# Fitting a minibinder to a nucleotidyltransferase

This nucleotidyltransferase site poses a mixed chemical problem: aromatic and aliphatic side chains lie beside charged ones, so a binder must cover oily surface while accommodating groups that prefer water. All structures and outcomes here are model predictions rather than experimental findings.

Target sequence: MKREIKKYLYDVKISIESIDEYLGGKRDFFEYQNNKLLRRAIERELEIIGEAMNRALKLDPDIEIQHARQIVDTRNWVIHGYDKVDDVVIWAIISKHLPALKIEIDEFLEKE

Starting binder, 86 residues: GYSEEEINDLMAAFAYRMLEENLESPPSEEEVIRQAAEFARRNGLDPESPEVRRALRRLMDVLYFIFFPDEDPDEGFRELIRRLRQ

Predicted complex (target, then binder):
Amino acid sequence: MKREIKKYLYDVKISIESIDEYLGGKRDFFEYQNNKLLRRAIERELEIIGEAMNRALKLDPDIEIQHARQIVDTRNWVIHGYDKVDDVVIWAIISKHLPALKIEIDEFLEKE
Amino acid sequence: GYSEEEINDLMAAFAYRMLEENLESPPSEEEVIRQAAEFARRNGLDPESPEVRRALRRLMDVLYFIFFPDEDPDEGFRELIRRLRQ
Repeated sequence: MKREIKKYLYDVKISIESIDEYLGGKRDFFEYQNNKLLRRAIERELEIIGEAMNRALKLDPDIEIQHARQIVDTRNWVIHGYDKVDDVVIWAIISKHLPALKIEIDEFLEKE
Repeated sequence: GYSEEEINDLMAAFAYRMLEENLESPPSEEEVIRQAAEFARRNGLDPESPEVRRALRRLMDVLYFIFFPDEDPDEGFRELIRRLRQ
């Protein structure tokens, strides 16, 4: 169980790093909004992140990762990503929530 | 009035501005409600229009997901509508 939780958290971390790689150091919302290939790649990574985090939460519902439930909910926003408001939600996840989540995961994994 | 597309554009622009201005430090719930009310008034968005009300509901859902993921947007939305009816 503990080892499986770590596996899911490593999967989340890898997907966050993939999103960083796709962005290439640029964090430009309007470039993201106008690049369909980039959006589809990021949406896929967000689905992977949400599923992996959901599996970790199922194994340990009290996991000390403050943003875990929020990240599981990202799957709901990816499904609705057909308008300009949804683009802003996805961008908030990328620019605010994922960096915070990565820090929490690193701290959790260092404790073990 | 505004078309559905124009309402969506206004909401997206406002949501993006809120995100950008508060990326490093989250606003309070009161600040979000206050700014959403100001935005709606400035753009002449009629809270009695079902289309506008649905869009404002969604806007509040989005802002709470971004800034207050553990809080329920229901009361904040009702307060927003209450302020706009005054």

Each round makes substitutions in the best design so far, initially the starting binder. Only improvements are carried forward.

## The aromatic contacts and their surroundings

Round 1. Binder Tyr16 rests against target Phe29, Phe30 and Val88, while binder Phe65 touches target Gln70, Trp77, Val89, Ile93 and His97. If we make Y16W and F65V, do we lose predicted affinity?

Result: Yes, it falls sharply. Trp16 keeps the same partners, but Val65 reaches only target Trp77. The shorter side chain is the likelier cause, though neither substitution is isolated.

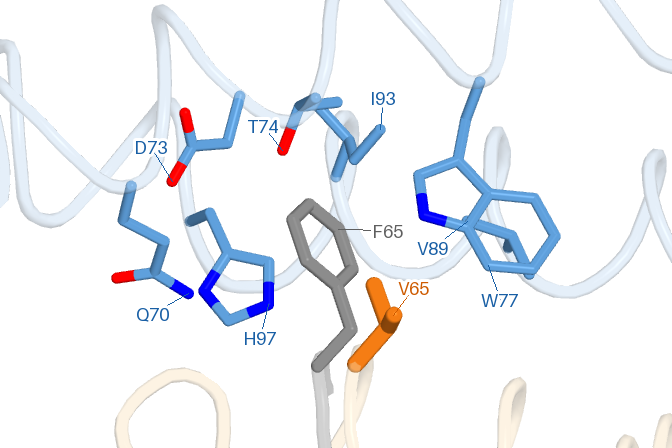
F65V, with the old side chain gray, the new one orange, and target residues including Trp77 and Ile93 blue. Dashes in these pictures mark polar contacts in a single prediction; some don't hold up in repeat predictions, and the text doesn't count them.

Round 2. Can you tell me what F65H, replacing that same phenyl ring, does to predicted affinity?

Result: It lowers it. His65 hydrogen-bonds to target Trp77 and touches Val89, but loses Gln70, Ile93 and His97. A smaller, polar ring probably covers this patch less well.

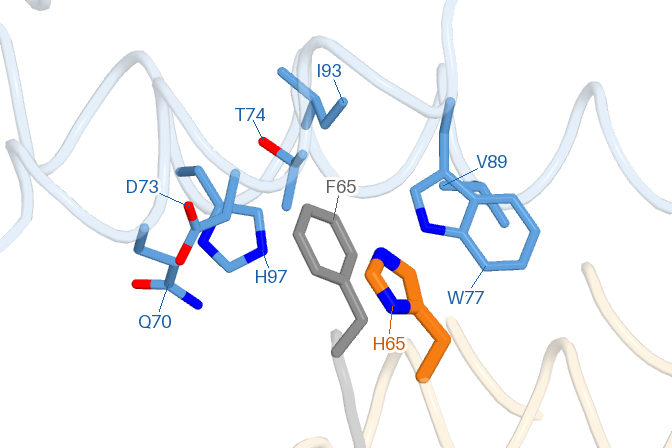
F65H beside target Gln70, Trp77 and Val89.

Round 3. Binder Asn8 hydrogen-bonds to target Asp83 and the Lys84 backbone. Binder Ile66 touches target Ala92, and its backbone hydrogen-bonds to His97. Is N8Q with I66R a gain or a loss for binding?

Result: A large predicted loss. Gln8 keeps both bonds, whereas Arg66 only grazes the target, suggesting that a long, charged side chain fits poorly there.

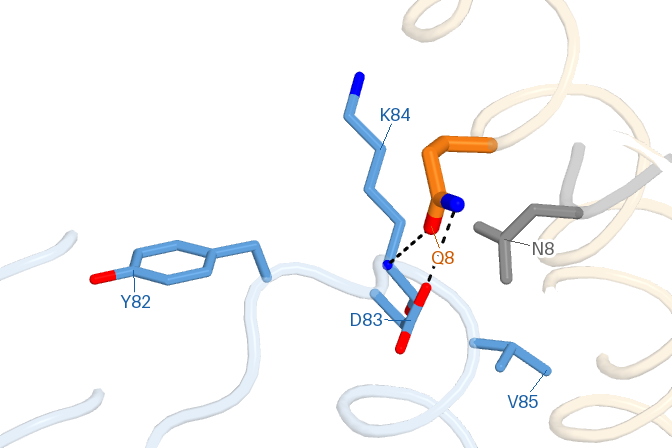
N8Q beside target Asp83 and Lys84.

Round 4. Binder Ala12 sits against target Lys84 and Val85. If we make A12I, do we lose affinity?

Result: Yes, predicted affinity falls. Ile12 adds target Phe29, but binder Asp9 and Tyr16 lose contacts. A branched side chain may shift how helix 1 sits.

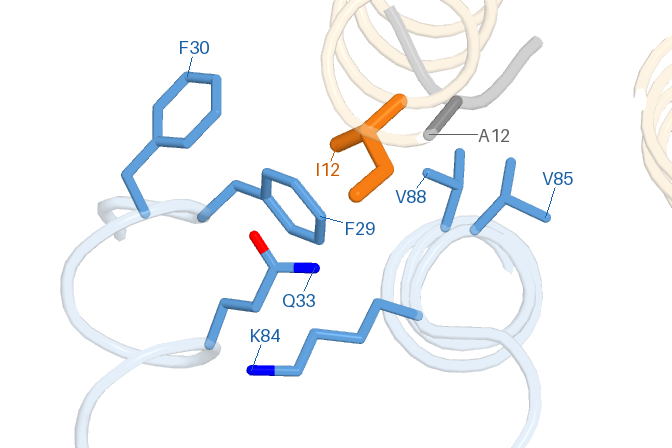
A12I beside target Phe29, Lys84 and Val85.

Round 5. Binder Phe65 and Ile66 cover target Trp77, Val89 and Ala92, among others. What do F65E and I66H do to affinity?

Result: They greatly lower the predicted affinity, and the binder can no longer be placed reliably. Putting polar groups against hydrophobic surface is a plausible cause.

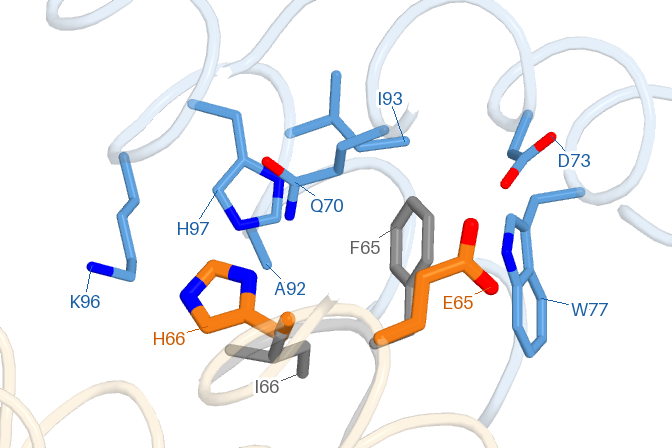
F65E and I66H laid onto the earlier design's pose, near target Trp77, Ala92 and His97.

## Along binder helices 1 and 3

Round 6. Binder Leu19, in helix 1, lies against target Trp91 and Ala92. Would you call L19Q a gain or a loss?

Result: A large loss in predicted binding. Gln19 retains only target Ala92. An amide is probably a poor replacement for hydrocarbon beside the tryptophan ring.

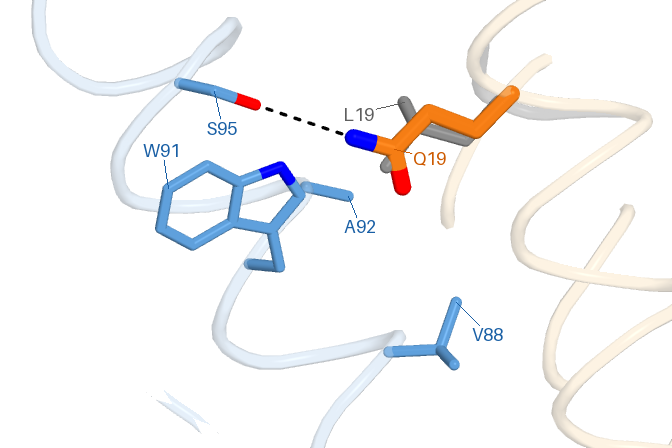
L19Q beside target Trp91 and Ala92.

Round 7. Binder Asp9 forms a salt bridge with target Lys84. If we make D9W, do we lose affinity?

Result: Yes, modelled affinity drops steeply. Trp9 touches target Gln33 and Lys84 without a salt bridge, and distant binder Phe65 leaves target Ile93 and His97. The bulky ring may tilt the binder.

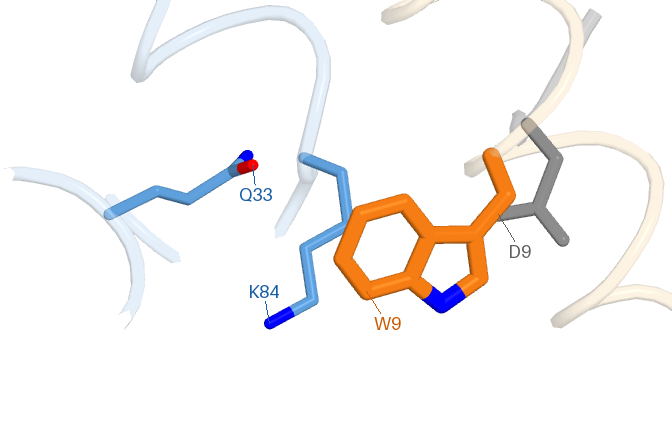
D9W beside target Gln33 and Lys84.

Round 8. Binder Ile66, in helix 3, meets target Ala92 and His97. What does I66E do to predicted affinity?

Result: It lowers it, although Glu66 pairs with target Lys96 and hydrogen-bonds to His97. These bonds may not repay the lost Ala92 packing and the cost of stripping water from a carboxylate.

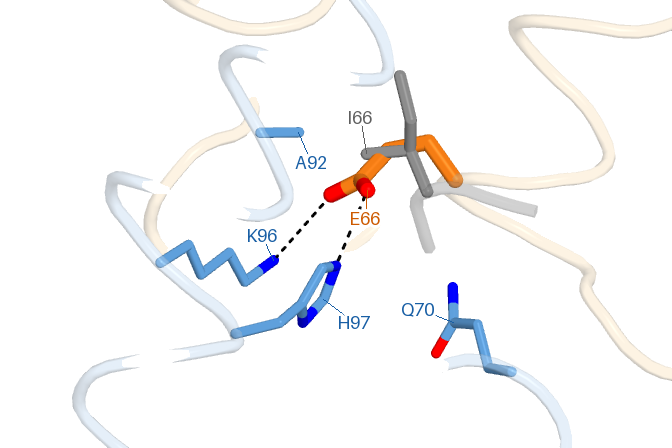
I66E beside target Ala92, Lys96 and His97.

Round 9. Binder Leu23, in a loop, touches target Ser95 and Lys96, while binder Val62 touches target Trp77, Val85 and Val89. Is L23I with V62E a gain or a loss?

Result: A large loss in computed binding. Ile23 merely brushes target Lys96. Glu62 keeps valine's partners but brings negative charge near target Asp83 and Asp86. Repulsion and poorer loop packing could both contribute.

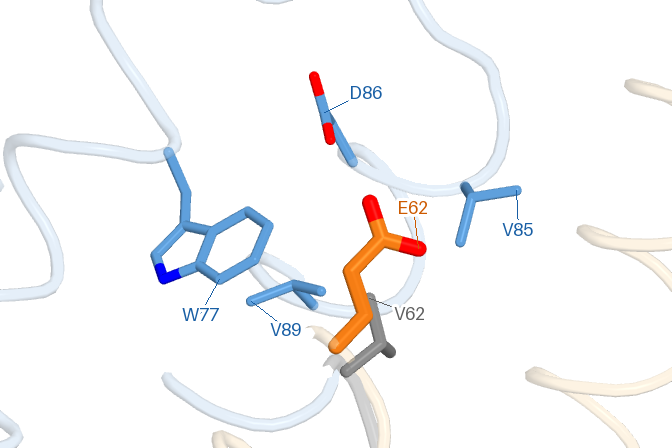
V62E beside target Trp77, Val85 and Asp86.

Round 10. Binder Asp61 has no lasting target contact, while Phe65 spans the patch around target Trp77. If we make D61A and F65L, do we lose affinity?

Result: Yes, predicted affinity falls. Ala61 also lacks a partner, and Leu65 holds only target Trp77 and Val89. Leucine probably lacks the ring's reach, though D61A may contribute.

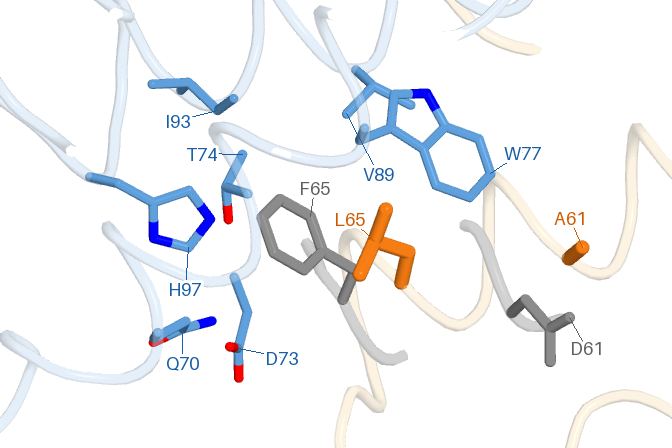
F65L and D61A with target Gln70, Trp77 and Val89.

## Around target Asp83 and Lys84

Round 11. Binder Asn8 hydrogen-bonds to target Asp83 and the Lys84 backbone. What does N8Q alone do to predicted affinity?

Result: It raises it, giving a new best design so far. Gln8 keeps both bonds and also nestles against both residues, while binder Glu5 gains a salt bridge to target Lys84. The extra methylene seems to improve the fit, which points to I66R as the problem in round 3.

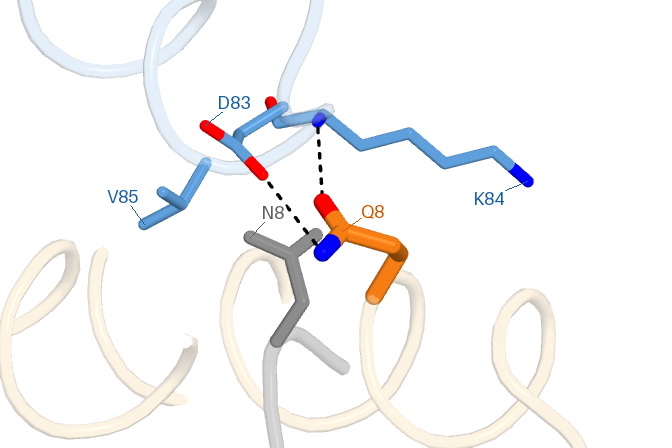
N8Q beside target Asp83, Lys84 and Val85.

Round 12. With Gln8 in place, binder Asp9 still pairs with target Lys84. Is D9A a gain or a loss?

Result: Seemingly neither; predicted binding is about the same, and Asp9 stays. Ala9 hardly reaches the lysine. This salt bridge appears dispensable, so bulk better explains round 7.

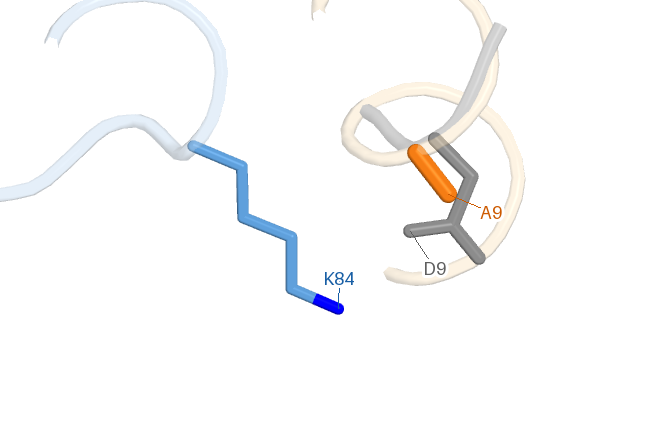
D9A beside target Lys84.

## The hydrophobic face and its edges

Round 13. Binder Leu19 now touches target Val88, Trp91 and Ala92, and binder Phe65 touches target Gln70, Asp73, Thr74, Trp77 and Val89. If we make L19T and F65Y, do we lose affinity?

Result: Yes, predicted affinity falls sharply. Thr19 only skims target Val88. Tyr65 adds a hydrogen bond to the target's Gln70 backbone but loses Asp73 and Thr74. Reduced packing at either position could be responsible.

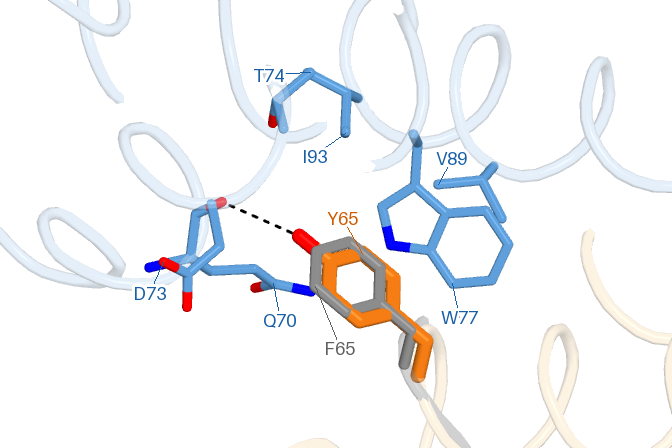
F65Y beside target Gln70, Trp77 and Ile93.

Round 14. Binder Glu5 forms a salt bridge with target Lys84. What does E5I do to expected affinity?

Result: It lowers it. Ile5 scarcely meets the lysine, and binder Gln8 loses its bond to that residue's backbone. The charge pair may help position this end of helix 1.

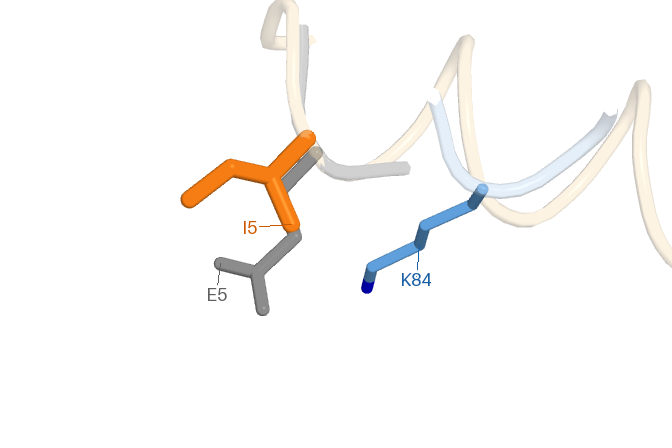
E5I beside target Lys84.

Round 15. Binder Phe65 has the partners it had entering round 13. Is F65Y alone a gain or a loss?

Result: A loss in predicted binding. Tyr65 keeps only target Trp77 and Val89, and binder Pro69 leaves target Gln70. The hydroxyl may displace the ring. The steeper fall in round 13 suggests that L19T carries its own cost.

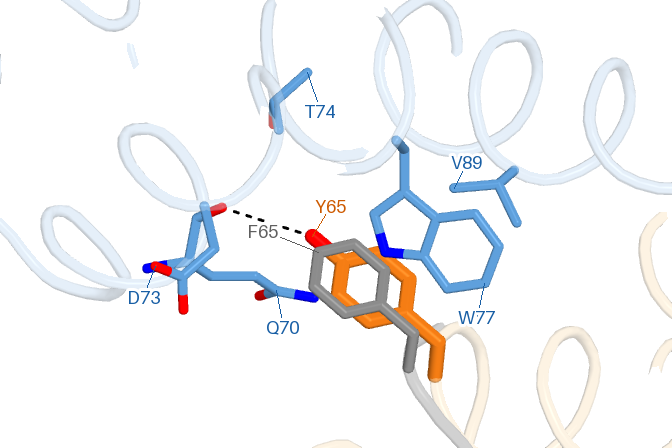
F65Y beside target Asp73, Thr74 and Trp77.

Round 16. Binder Leu23 now only grazes target Lys96, while binder Val62 meets target Trp77, Val85 and Val89. If we make L23F and V62A, do we lose affinity?

Result: No, we gain predicted affinity, and this becomes the best design so far. Phe23 lies against target Ser95 and Lys96, its backbone hydrogen-bonding to the lysine. Ala62 gives up target Val89, while binder Phe65 regains target Ile93. Better loop contact, closer seating of helix 3, or both may explain the gain.

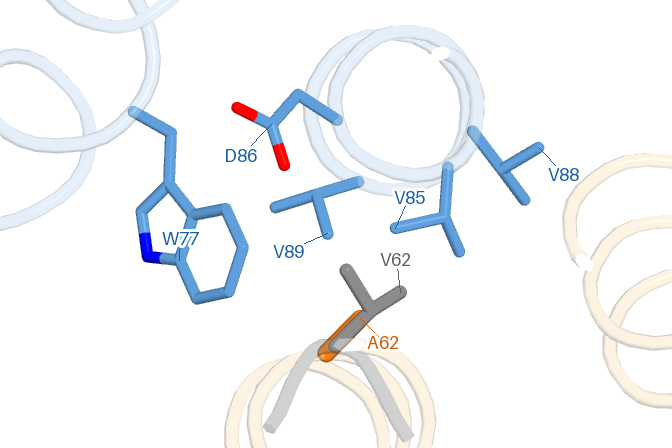
V62A beside target Trp77, Val85 and Val89.

Round 17. Binder Ala12 now touches just target Lys84. What does A12E do to predicted affinity?

Result: It leaves it about unchanged, so Ala12 stays. Glu12 keeps target Lys84, touches Phe29 and hydrogen-bonds to Gln33. The contacts do not explain the lack of a gain.

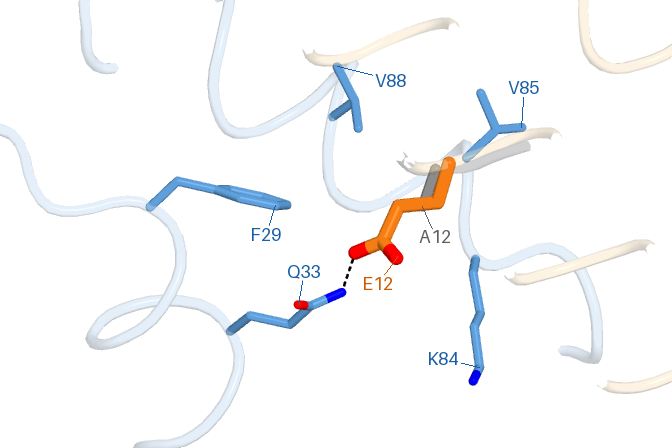
A12E beside target Phe29, Gln33 and Lys84.

## The whole interface

The best design overall carries N8Q, L23F and V62A. Its interface is confidently modelled, and it is predicted to bind far better than the start.

Final sequence: GYSEEEIQDLMAAFAYRMLEENFESPPSEEEVIRQAAEFARRNGLDPESPEVRRALRRLMDALYFIFFPDEDPDEGFRELIRRLRQ

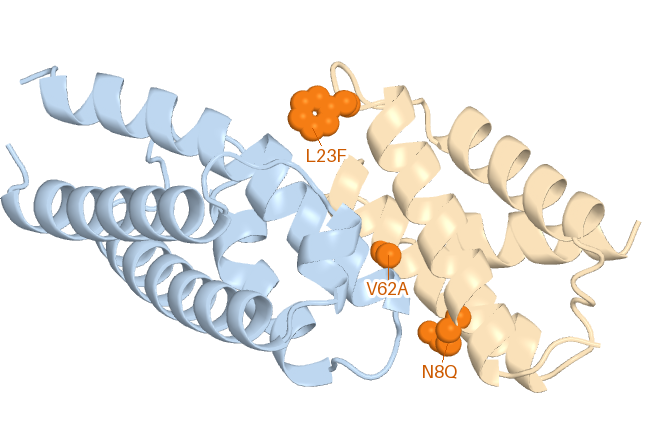
The final complex, with the target pale blue, the binder pale orange and the side chains changed by N8Q, L23F and V62A as orange spheres.

The predictions favor a hydrophobic center: binder Phe65 over target Trp77, Val89 and Ile93, with binder Leu19 and Ile66 around target Ala92. Every replacement tried at these binder positions fares worse, alone or paired, even tyrosine for phenylalanine.

At one edge, they favor binder Gln8 hydrogen-bonding to target Asp83 and Lys84, with an acidic residue at binder position 5. At the other, they favor an aromatic ring at binder position 23, tested only together with a small side chain at 62.

The predictions argue against polar replacements in the center, a bulky ring at binder position 9, isoleucine at 12, and probably negative charge at 62, close to the target's aspartates.